# Substitutions in a minibinder designed against a *Bifidobacterium* AsnC family transcriptional regulator

Target, an AsnC family transcriptional regulator from *Bifidobacterium*: MDAVDGKILDLLEADGRATLSELAAATGLSVSAVQSRVQKLEKRGVIGGYKAVVDPEKRGLEIGAFVAVTPLDYAQEALIPEKLKDIDGIVSCDSIAGAPSFMLTVRVASPGKLEELLNLIHRTVPVSTETTMILKRYFSK

Starting minibinder: GEEEEREAYGALKVAARDKAKRMIQEILRKIMRGEASPEDREKLERLIELHEEIKEAAADYLRGEISFEEVMRRLRAALEELEELERQ

The predicted pose of the binder on its target:
């Protein structure tokens, strides 16, 4: 990956709707050359995809929390992420270095919905959890 | 039998996982104190990879995608490398 690829990535990170013509103008390349580079970056997984960035509050998801997940049986922990993947309200699941095995980020509409989500997690996987409410998100890049 | 295999798998998986996490935490403490060397940072990168390899082997086995013999080989190899990194 060279400096031109880096510039294309910077531009797309700033504006995911940037057109090939705009990228070509900014890099000094032909449209076809830029298209080839973008397609290569996508095929290699350097560009993982394109998504709208949506404010959770505008979707009514006013409650955010981190949920630390500790398996009751560590020998069986490896399947926990896939069992949680499709549960609504779970935004991410990360393996972490701390005492828990995973850290979830969750977004739900209300404290009652948070309780329902925690109950569903406990019914789905054999874990204990520790929940820390997010009081305010100052930024997310 | 299958019960004996599950017990052997579980013991080795937990031992390898616990050792990797302890070693990762030790280096993170050095980083937080400003005491980590370049060698510590290289070791940390490899430890994180080994932790993921342990998890991947366990998942493959629990899904039935690899045999007991194969998961034990992978877990033993990971634990041996963890022990070697610890001696450095």
């Amino acid at each position: 990956m060279d400096a031109v690829d880096g510039k294309i990535l910077d531009l797309l990170e700033a504006d995911g709707r940037a057109t090939l013509s705009e990228l070509a103008a900014a890099t000094g390349l032909s449209v076809s050359a830029v298209q080839s580079r973008v397609q290569k970056l996508e095929k290699r997984g350097v560009i993982g995809g394109y998504k709208a960035v949506v404010d959770p509050e505008k979707r009514g998801l006013e409650i955010g929390a981190f949920v630390a997940v500790t398996p009751l049986d560590y020998a069986q922990e490896a399947l926990i992420p896939e069992k949680l993947k499709d549960i609504d309200g779970i935004v991410s699941c990360d393996s972490i270095a701390g005492a828990p095995s995973f850290m979830l980020t969750v977004r739900v509409a209300s404290p009652g919905k948070l309780e329902e989500l925690l109950n569903l997690i406990h019914r789905t996987v054999p874990v204990s959890t520790e929940t820390t409410m997010i009081l305010k998100r100052y930024f997310s890049k | 039998g299958e019960e004996e295999e599950r017990e052997a798998y579980g013991a080795l998986k937990v031992a390898a996982r616990d050792k990797a996490k302890r070693m990762i935490q030790e280096i993170l403490r050095k980083i937080m104190r400003g005491e980590a060397s370049p060698e510590d940072r290289e070791k940390l990168e490899r430890l994180i990879e080994l932790h993921e390899e342990i998890k991947e082997a366990a998942a493959d086995y629990l899904r039935g995608e690899i045999s007991f013999e194969e998961v034990m080989r992978r877990l033993r190899a990971a634990l041996e490398e963890l022990e070697e990194l610890e001696r450095q």

All structures and effects described here were computed rather than measured, and real binding may differ.

## Arg17 to Pro and His51 to Trp

The starting design served as the first reference. Arg17, in its first helix, lay against target Tyr74, formed a salt bridge with Glu77 and hydrogen-bonded to Ser101, while His51, in its second helix, grazed target Ser95. Computed binding went down sharply, and the mutant could not be placed reliably. Proline lacks arginine's charge and reach and can distort a helix, although the bulky tryptophan may also have contributed.

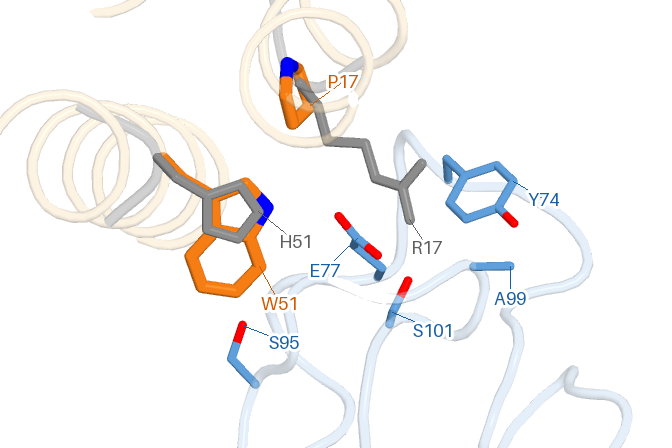
Arg17 to Pro and His51 to Trp, overlaid on the earlier pose near target Tyr74, Glu77, Ser95 and Ser101, with old side chains gray, new ones orange and target residues blue. These views use one predicted model apiece and draw its polar contacts as dashes; the text follows the consensus of the predictions, so the two can differ.

## Leu62 to Gln and Arg63 to Asn

In the binder's second helix, Leu62 rested against target Gln76 and Leu79, and Arg63 formed a salt bridge with Glu82 while also touching Leu79. The pair was predicted to be strongly deleterious. No dependable binding mode emerged, plausibly because two neutral amides replaced a hydrophobic contact and a charge pair.

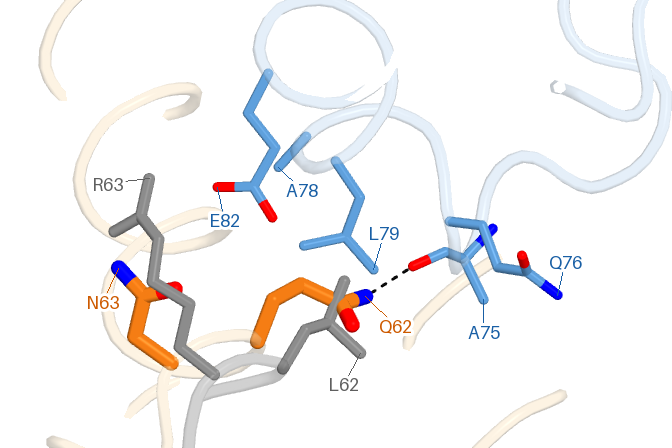
Leu62 to Gln and Arg63 to Asn, with target Gln76, Leu79 and Glu82.

## Arg6 to Tyr and Leu28 to Ile

Both positions were in the binder's first helix, where Arg6 had no stable partner and Leu28 only brushed target Ala97. The modelled interface improved, and this mutant became the reference. Tyr6 hydrogen-bonded to target Asp73 and Gln76, whereas Ile28 remained marginal and binder Val14 lost contact with target Ala75. The new bonds, made by a hydroxyl on a rigid ring, were the likelier source of the gain.

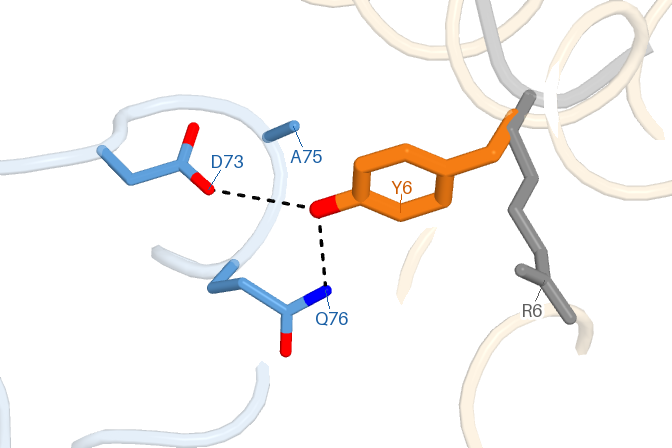
Arg6 to Tyr, with target Asp73, Ala75 and Gln76.

## Arg17 to Asp and Lys55 to His

Binder Arg17 engaged target Tyr74, Glu77 and Ser101, and Lys55, in the second helix, hydrogen-bonded to target Ser95. A steep fall in computed binding followed. The mutant's position on the target was uncertain, but aspartate would bring a negative charge toward Glu77, and histidine might fall short of Ser95.

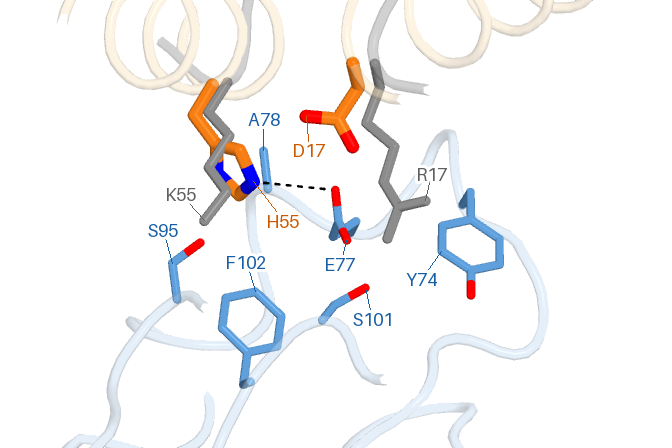
Arg17 to Asp and Lys55 to His, with target Tyr74, Glu77, Ser95 and Ser101.

## Lys13 to Tyr and Lys55 to Met

Lys13, in the binder's first helix, bonded to the backbone of target Tyr74 and formed a salt bridge with Glu77; Lys55 bonded to Ser95. Computed binding went up, and both substitutions were carried forward. Tyr13 lay against target Tyr74 and Glu77 and hydrogen-bonded to the latter. Met55 settled against target Glu77, Ala78 and Phe102, and binder Ile24 gained contact with target Ala97. The added nonpolar contact apparently outweighed the lysines' polar interactions, though the two substitutions could not be weighed separately.

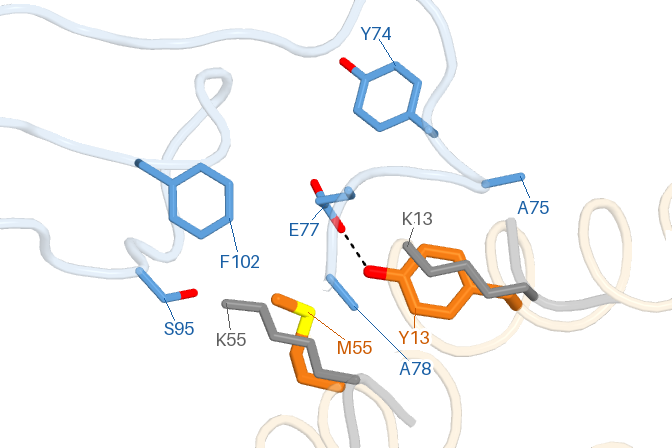
Lys13 to Tyr and Lys55 to Met, with target Tyr74, Glu77, Ala78, Ser95 and Phe102.

## Arg17 to Tyr and Ala59 to Leu

Binder Arg17 was paired with target Glu77, and Ala59, in the second helix, lightly touched target Ala78 and Leu79. The modelled interface deteriorated severely. Tyr17 preserved the contacts with target Tyr74, Glu77 and Ser101 but not the salt bridge, and Leu59 met Ala78 and Leu79 more fully. The missing charge may have been responsible, or leucine may have crowded the target helix.

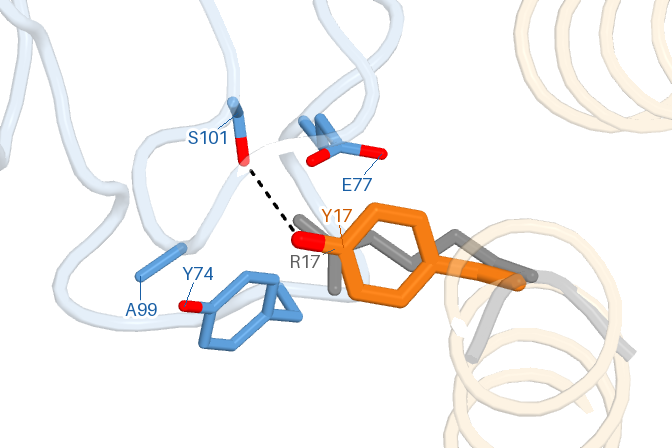
Arg17 to Tyr, with target Tyr74, Glu77 and Ser101.

## Met55 to Leu and Arg63 to Tyr

Binder Met55 contacted target Glu77, Ala78 and Phe102, and Arg63 was paired with Glu82. These substitutions were predicted to be highly deleterious. Leu55 made only glancing contacts and no longer reached Phe102. Tyr63 touched target Leu79 and Glu82 and bonded to the Leu79 backbone, while binder Ile24 and Leu62 lost target Ala97 and Gln76, respectively. Methionine's reach and arginine's charge may both have been missed.

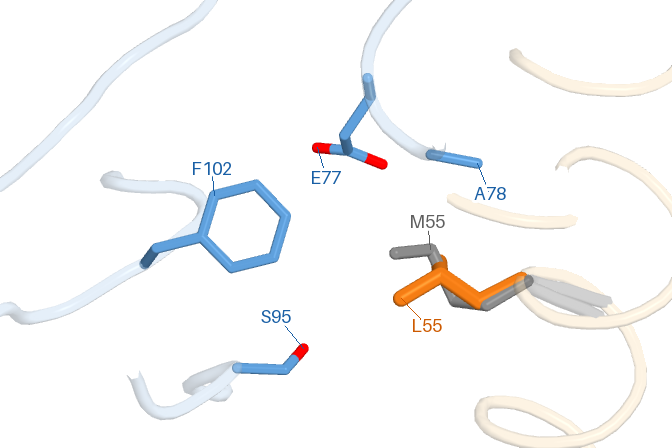
Met55 to Leu, with target Glu77, Ala78, Ser95 and Phe102.

## Gln25 to Lys and Leu62 to Val

Gln25, in the binder's first helix, touched Ala97 in a target loop, and Leu62 spanned target Gln76 and Leu79. Computed binding went down. Lys25 maintained the Ala97 contact, but Val62 reached only Leu79, suggesting that the smaller side chain covered the site less well.

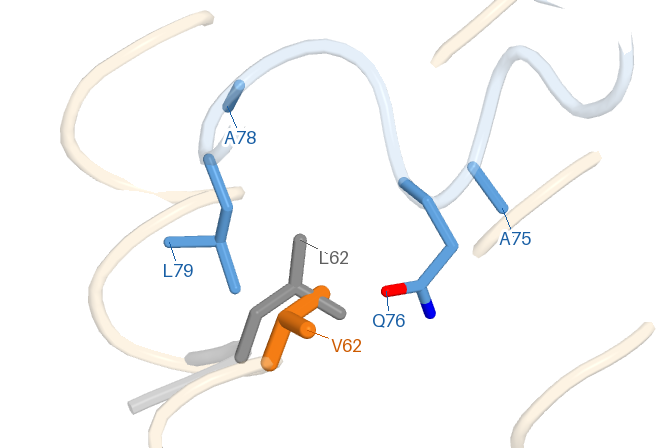
Leu62 to Val, with target Gln76 and Leu79.

## Lys21 to Arg and Leu62 to Gly

From the binder's first helix, Lys21 hydrogen-bonded to the backbone of target Ile96, Gly98 and Pro100 and touched Ala97; Leu62 lay against target Gln76 and Leu79. The result was a marked deterioration of the modelled interface. Arg21 bonded to target Ser95 and the backbone of Ile96, Pro100 and Ser101, while Gly62 scarcely reached Leu79. Binder Tyr6 and Tyr9 lost their bonds to target Gln76 and Ala75, respectively, and binder Ile24 left target Ala97. Removing the leucine side chain probably loosened the fit along the target helix, although a cost from arginine could not be excluded.

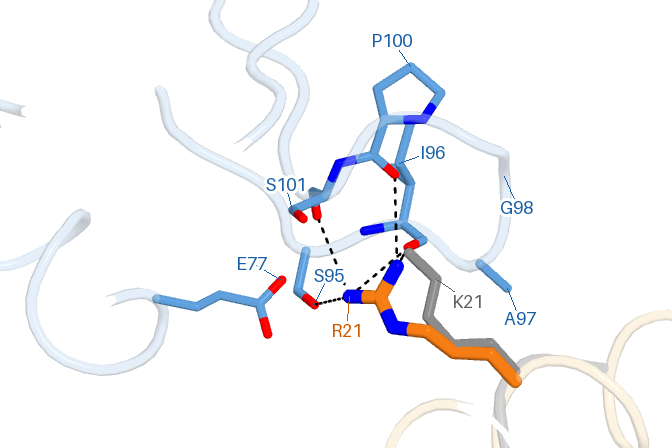
Lys21 to Arg, with target Ser95, Ile96, Gly98, Pro100 and Ser101.

## Tyr13 to His and Lys21 to Ile

Binder Tyr13 contacted target Tyr74 and Glu77, and Lys21 bonded to the backbone of the target's Ile96–Pro100 loop. The combination was predicted to be neutral, and the reference was retained. His13 hydrogen-bonded to target Glu77 and the Tyr74 backbone and touched Ala75, whereas Ile21 kept only the Ala97 contact. Binder Tyr6 and Ile24 lost contact with target Ala75 and Ala97, respectively. Either histidine compensated, or the lysine's bonds mattered less than they appeared to.

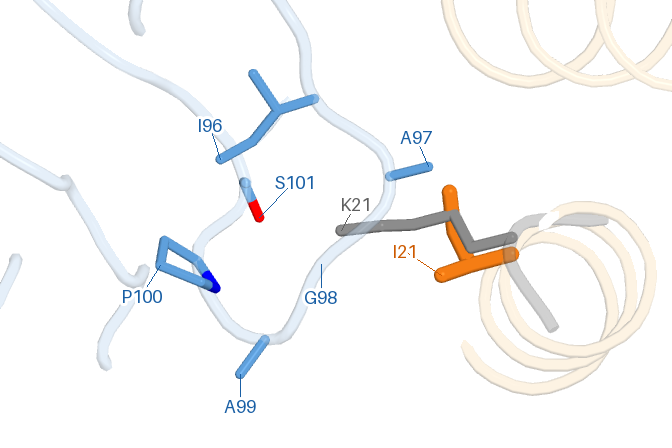
Lys21 to Ile, with target Ile96, Ala97, Gly98 and Pro100.

## Ala58 to Ser and Leu62 to Met

In the binder's second helix, Ala58 grazed target Ala78, one turn from the contact of Leu62 with target Gln76 and Leu79. The modelled interface deteriorated. Ser58 remained peripheral, Met62 touched Leu79 alone, and binder Ile24 lost target Ala97. Since methionine is also hydrophobic, leucine's shape may have mattered as well as its chemistry.

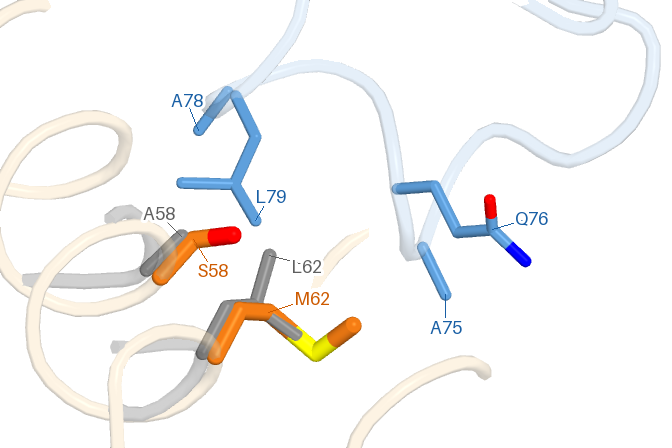
Ala58 to Ser and Leu62 to Met, with target Ala75, Gln76, Ala78 and Leu79.

## His51 to Ser and Leu62 to Ile

Binder His51 was in slight contact with target Ser95, and Leu62 sat against Gln76 and Leu79. Computed binding went down substantially. Ser51 had no persistent partner, but Ile62 retained both of leucine's, so the contacts did not explain the size of the loss.

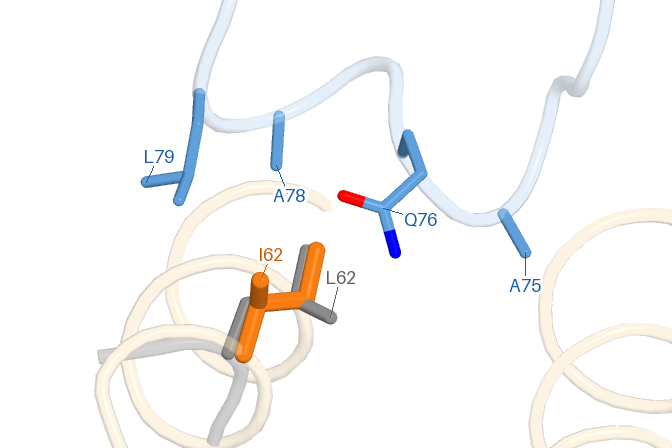
Leu62 to Ile, with target Gln76 and Leu79.

## Tyr6 to Trp and Arg17 to Glu

Binder Tyr6 bonded to target Asp73 and Gln76 and touched Ala75, while Arg17 engaged Tyr74, Glu77 and Ser101. A strongly deleterious effect was predicted. Trp6 lay against target Ala75 and Gln76 without hydrogen bonds, and Glu17 sat close to the like charge of target Glu77. Binder Lys21 also lost its bonds to target Gly98 and Pro100. Repulsion in place of a salt bridge was a likely cause, perhaps compounded by the missing tyrosine hydroxyl.

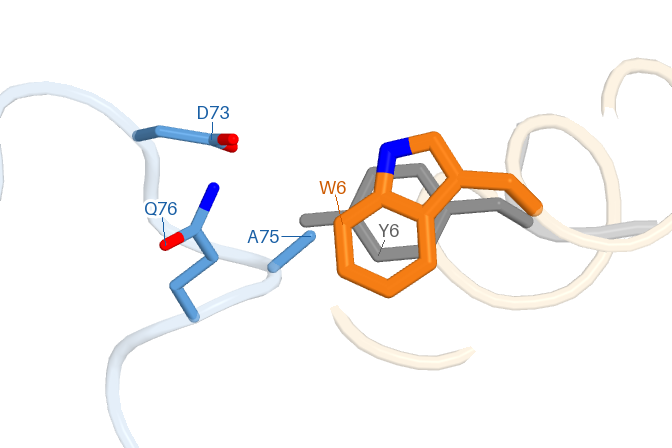
Tyr6 to Trp, with target Asp73, Ala75 and Gln76.

## Arg17 to Thr and His51 to Asn

Binder Arg17 linked target Tyr74, Glu77 and Ser101, and His51 brushed Ser95. Here computed binding went down. Asn51 behaved much like histidine, but Thr17 had no stable target contact, and binder Lys21 again lost target Gly98 and Pro100. This suggested that arginine also helped to position the first helix against the target loop.

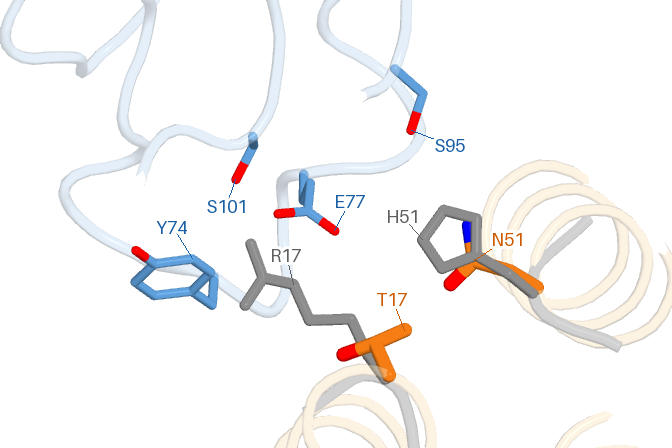
Arg17 to Thr and His51 to Asn, with target Tyr74, Glu77, Ser95 and Ser101.

## Tyr13 to Phe and Leu62 to Ile

Binder Tyr13 lay against target Tyr74 and hydrogen-bonded to Glu77, and Leu62 contacted Gln76 and Leu79. The modelled interface deteriorated greatly. Phe13 lost the hydrogen bond, while Ile62 kept its partners. Binder Arg63 gained contact with target Leu79, but binder Arg17 lost its close fit against target Glu77 and its bond to Ser101. Both mutants containing Ile62 had now fared poorly, hinting that its branching near the backbone was ill suited to this site.

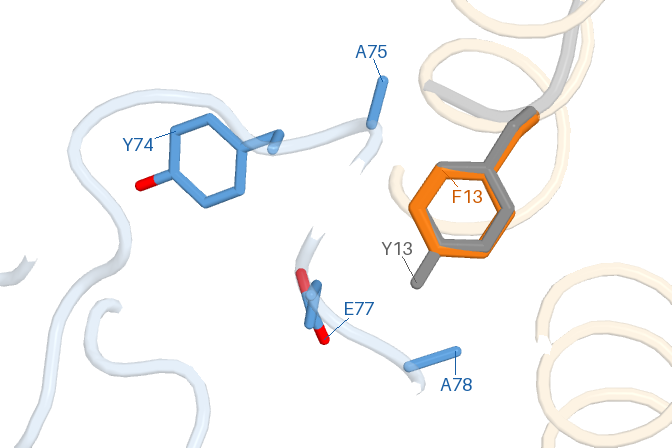
Tyr13 to Phe, with target Tyr74 and Glu77.

## Ile24 to Tyr and Leu47 to Ala

Ile24, in the binder's first helix, touched target Ala97, whereas Leu47, in the second, had no lasting target contact. The pair was predicted to be beneficial and was adopted into the reference. Tyr24 rested on Ala97, and Ala47 stayed out of the interface. Binder Gln25 gained a hydrogen bond to the Ala97 backbone, while binder Lys21 lost contact with that residue. The broader ring may have covered the loop better, but an indirect effect of Ala47 remained possible.

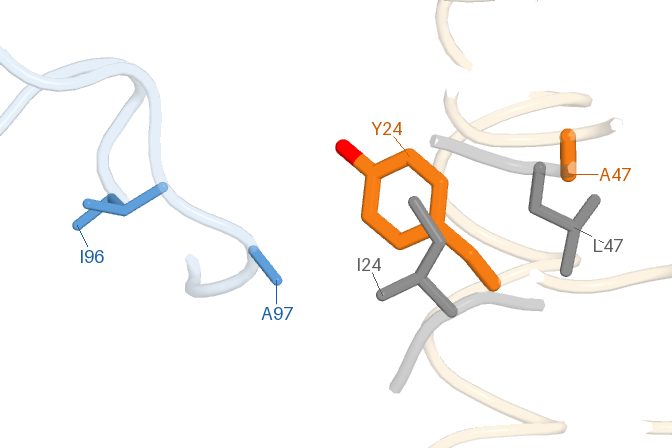
Ile24 to Tyr and Leu47 to Ala, with target Ile96 and Ala97.

## Leu62 to Asn and Arg63 to Tyr

Binder Leu62 contacted target Gln76 and Leu79, and Arg63 formed the salt bridge with Glu82. Computed binding went down by a wide margin. Asn62 reached only Leu79, Tyr63 touched Leu79 and Glu82, and binder Ala59 lost contact with target Ala78. Giving up both hydrophobic coverage and charge pairing probably unsettled this end of the second helix.

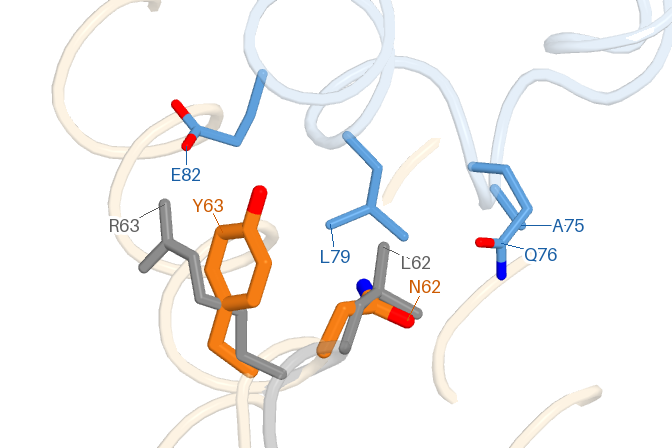
Leu62 to Asn and Arg63 to Tyr, with target Gln76, Leu79 and Glu82.

## Arg17 to Lys and Leu62 to Tyr

Binder Arg17 met target Tyr74, Glu77 and Ser101, and Leu62 met Gln76 and Leu79. The prediction was severely deleterious, with no reliable placement on the target. Lysine preserves the charge but lacks the flat guanidinium group that can bond to several partners, and tyrosine may have been too large for the leucine site.

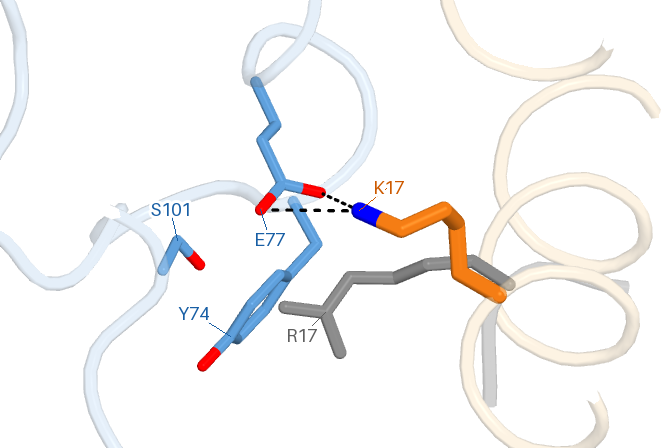
Arg17 to Lys, with target Tyr74, Glu77 and Ser101.

## Tyr13 to Ala and Gln25 to Pro

Binder Tyr13 contacted target Tyr74 and Glu77, and Gln25 bonded to the backbone of Ala97. Computed binding went up, making this mutant the reference. Neither new residue contacted the target consistently; binder Val14 gained contact with target Tyr74, and binder Met55 lost target Phe102. The contacts did not readily explain the gain, although a small shift of the first helix was conceivable. Tyr13 and its hydrogen bond were evidently dispensable in this combination.

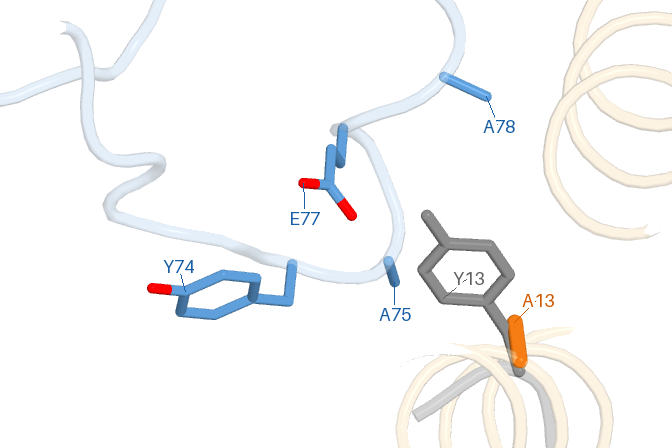
Tyr13 to Ala, with target Tyr74 and Glu77.

## Final design and target preferences

The last reference was the best design overall, with a confidently modelled interface and much higher computed binding than the start. It carried Arg6 to Tyr, Lys13 to Ala, Ile24 to Tyr, Gln25 to Pro, Leu28 to Ile, Leu47 to Ala and Lys55 to Met.

Final minibinder: GEEEEYEAYGALAVAARDKAKRMYPEIIRKIMRGEASPEDREKLERAIELHEEIMEAAADYLRGEISFEEVMRRLRAALEELEELERQ

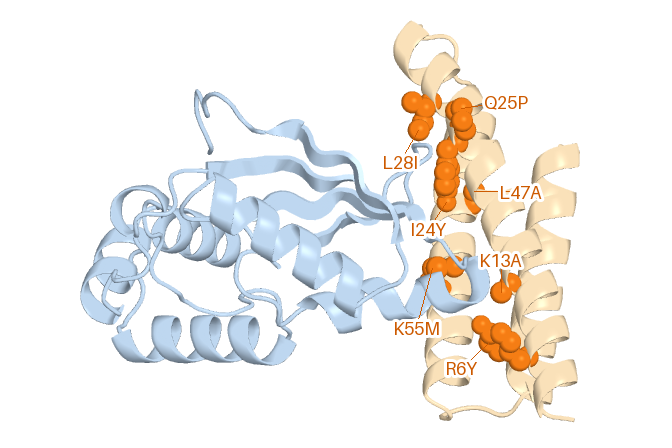
The final complex, with the target pale blue, the binder pale orange and side chains that differ from the start as orange spheres.

Because substitutions came in pairs, preferences at single positions remained inferences. The predictions most consistently favored binder Arg17, joining target Tyr74, Glu77 and Ser101, and binder Leu62, covering target Gln76 and Leu79. Every mutant that altered either had lower computed binding, even with replacements as similar as lysine or isoleucine.

In the binder's second helix, the predictions also favored a long, flexible, nonpolar Met55 against target Glu77 and Ala78, a small Ala59 against Ala78, and a positive Arg63 opposite Glu82. In the first helix, they favored a hydrogen-bonding Tyr6 at target Gln76 and an aromatic Tyr24 on Ala97, with Tyr9 and Val14 retained against target Ala75 and Tyr74. Binder Lys21 bonded to the target loop backbone but was replaceable in one combination, and positions 13 and 25 needed no direct contact.

The predictions disfavored acidic residues facing target Glu77, removal of the positive charge facing target Glu82, and any change in size, branching or polarity at binder position 62.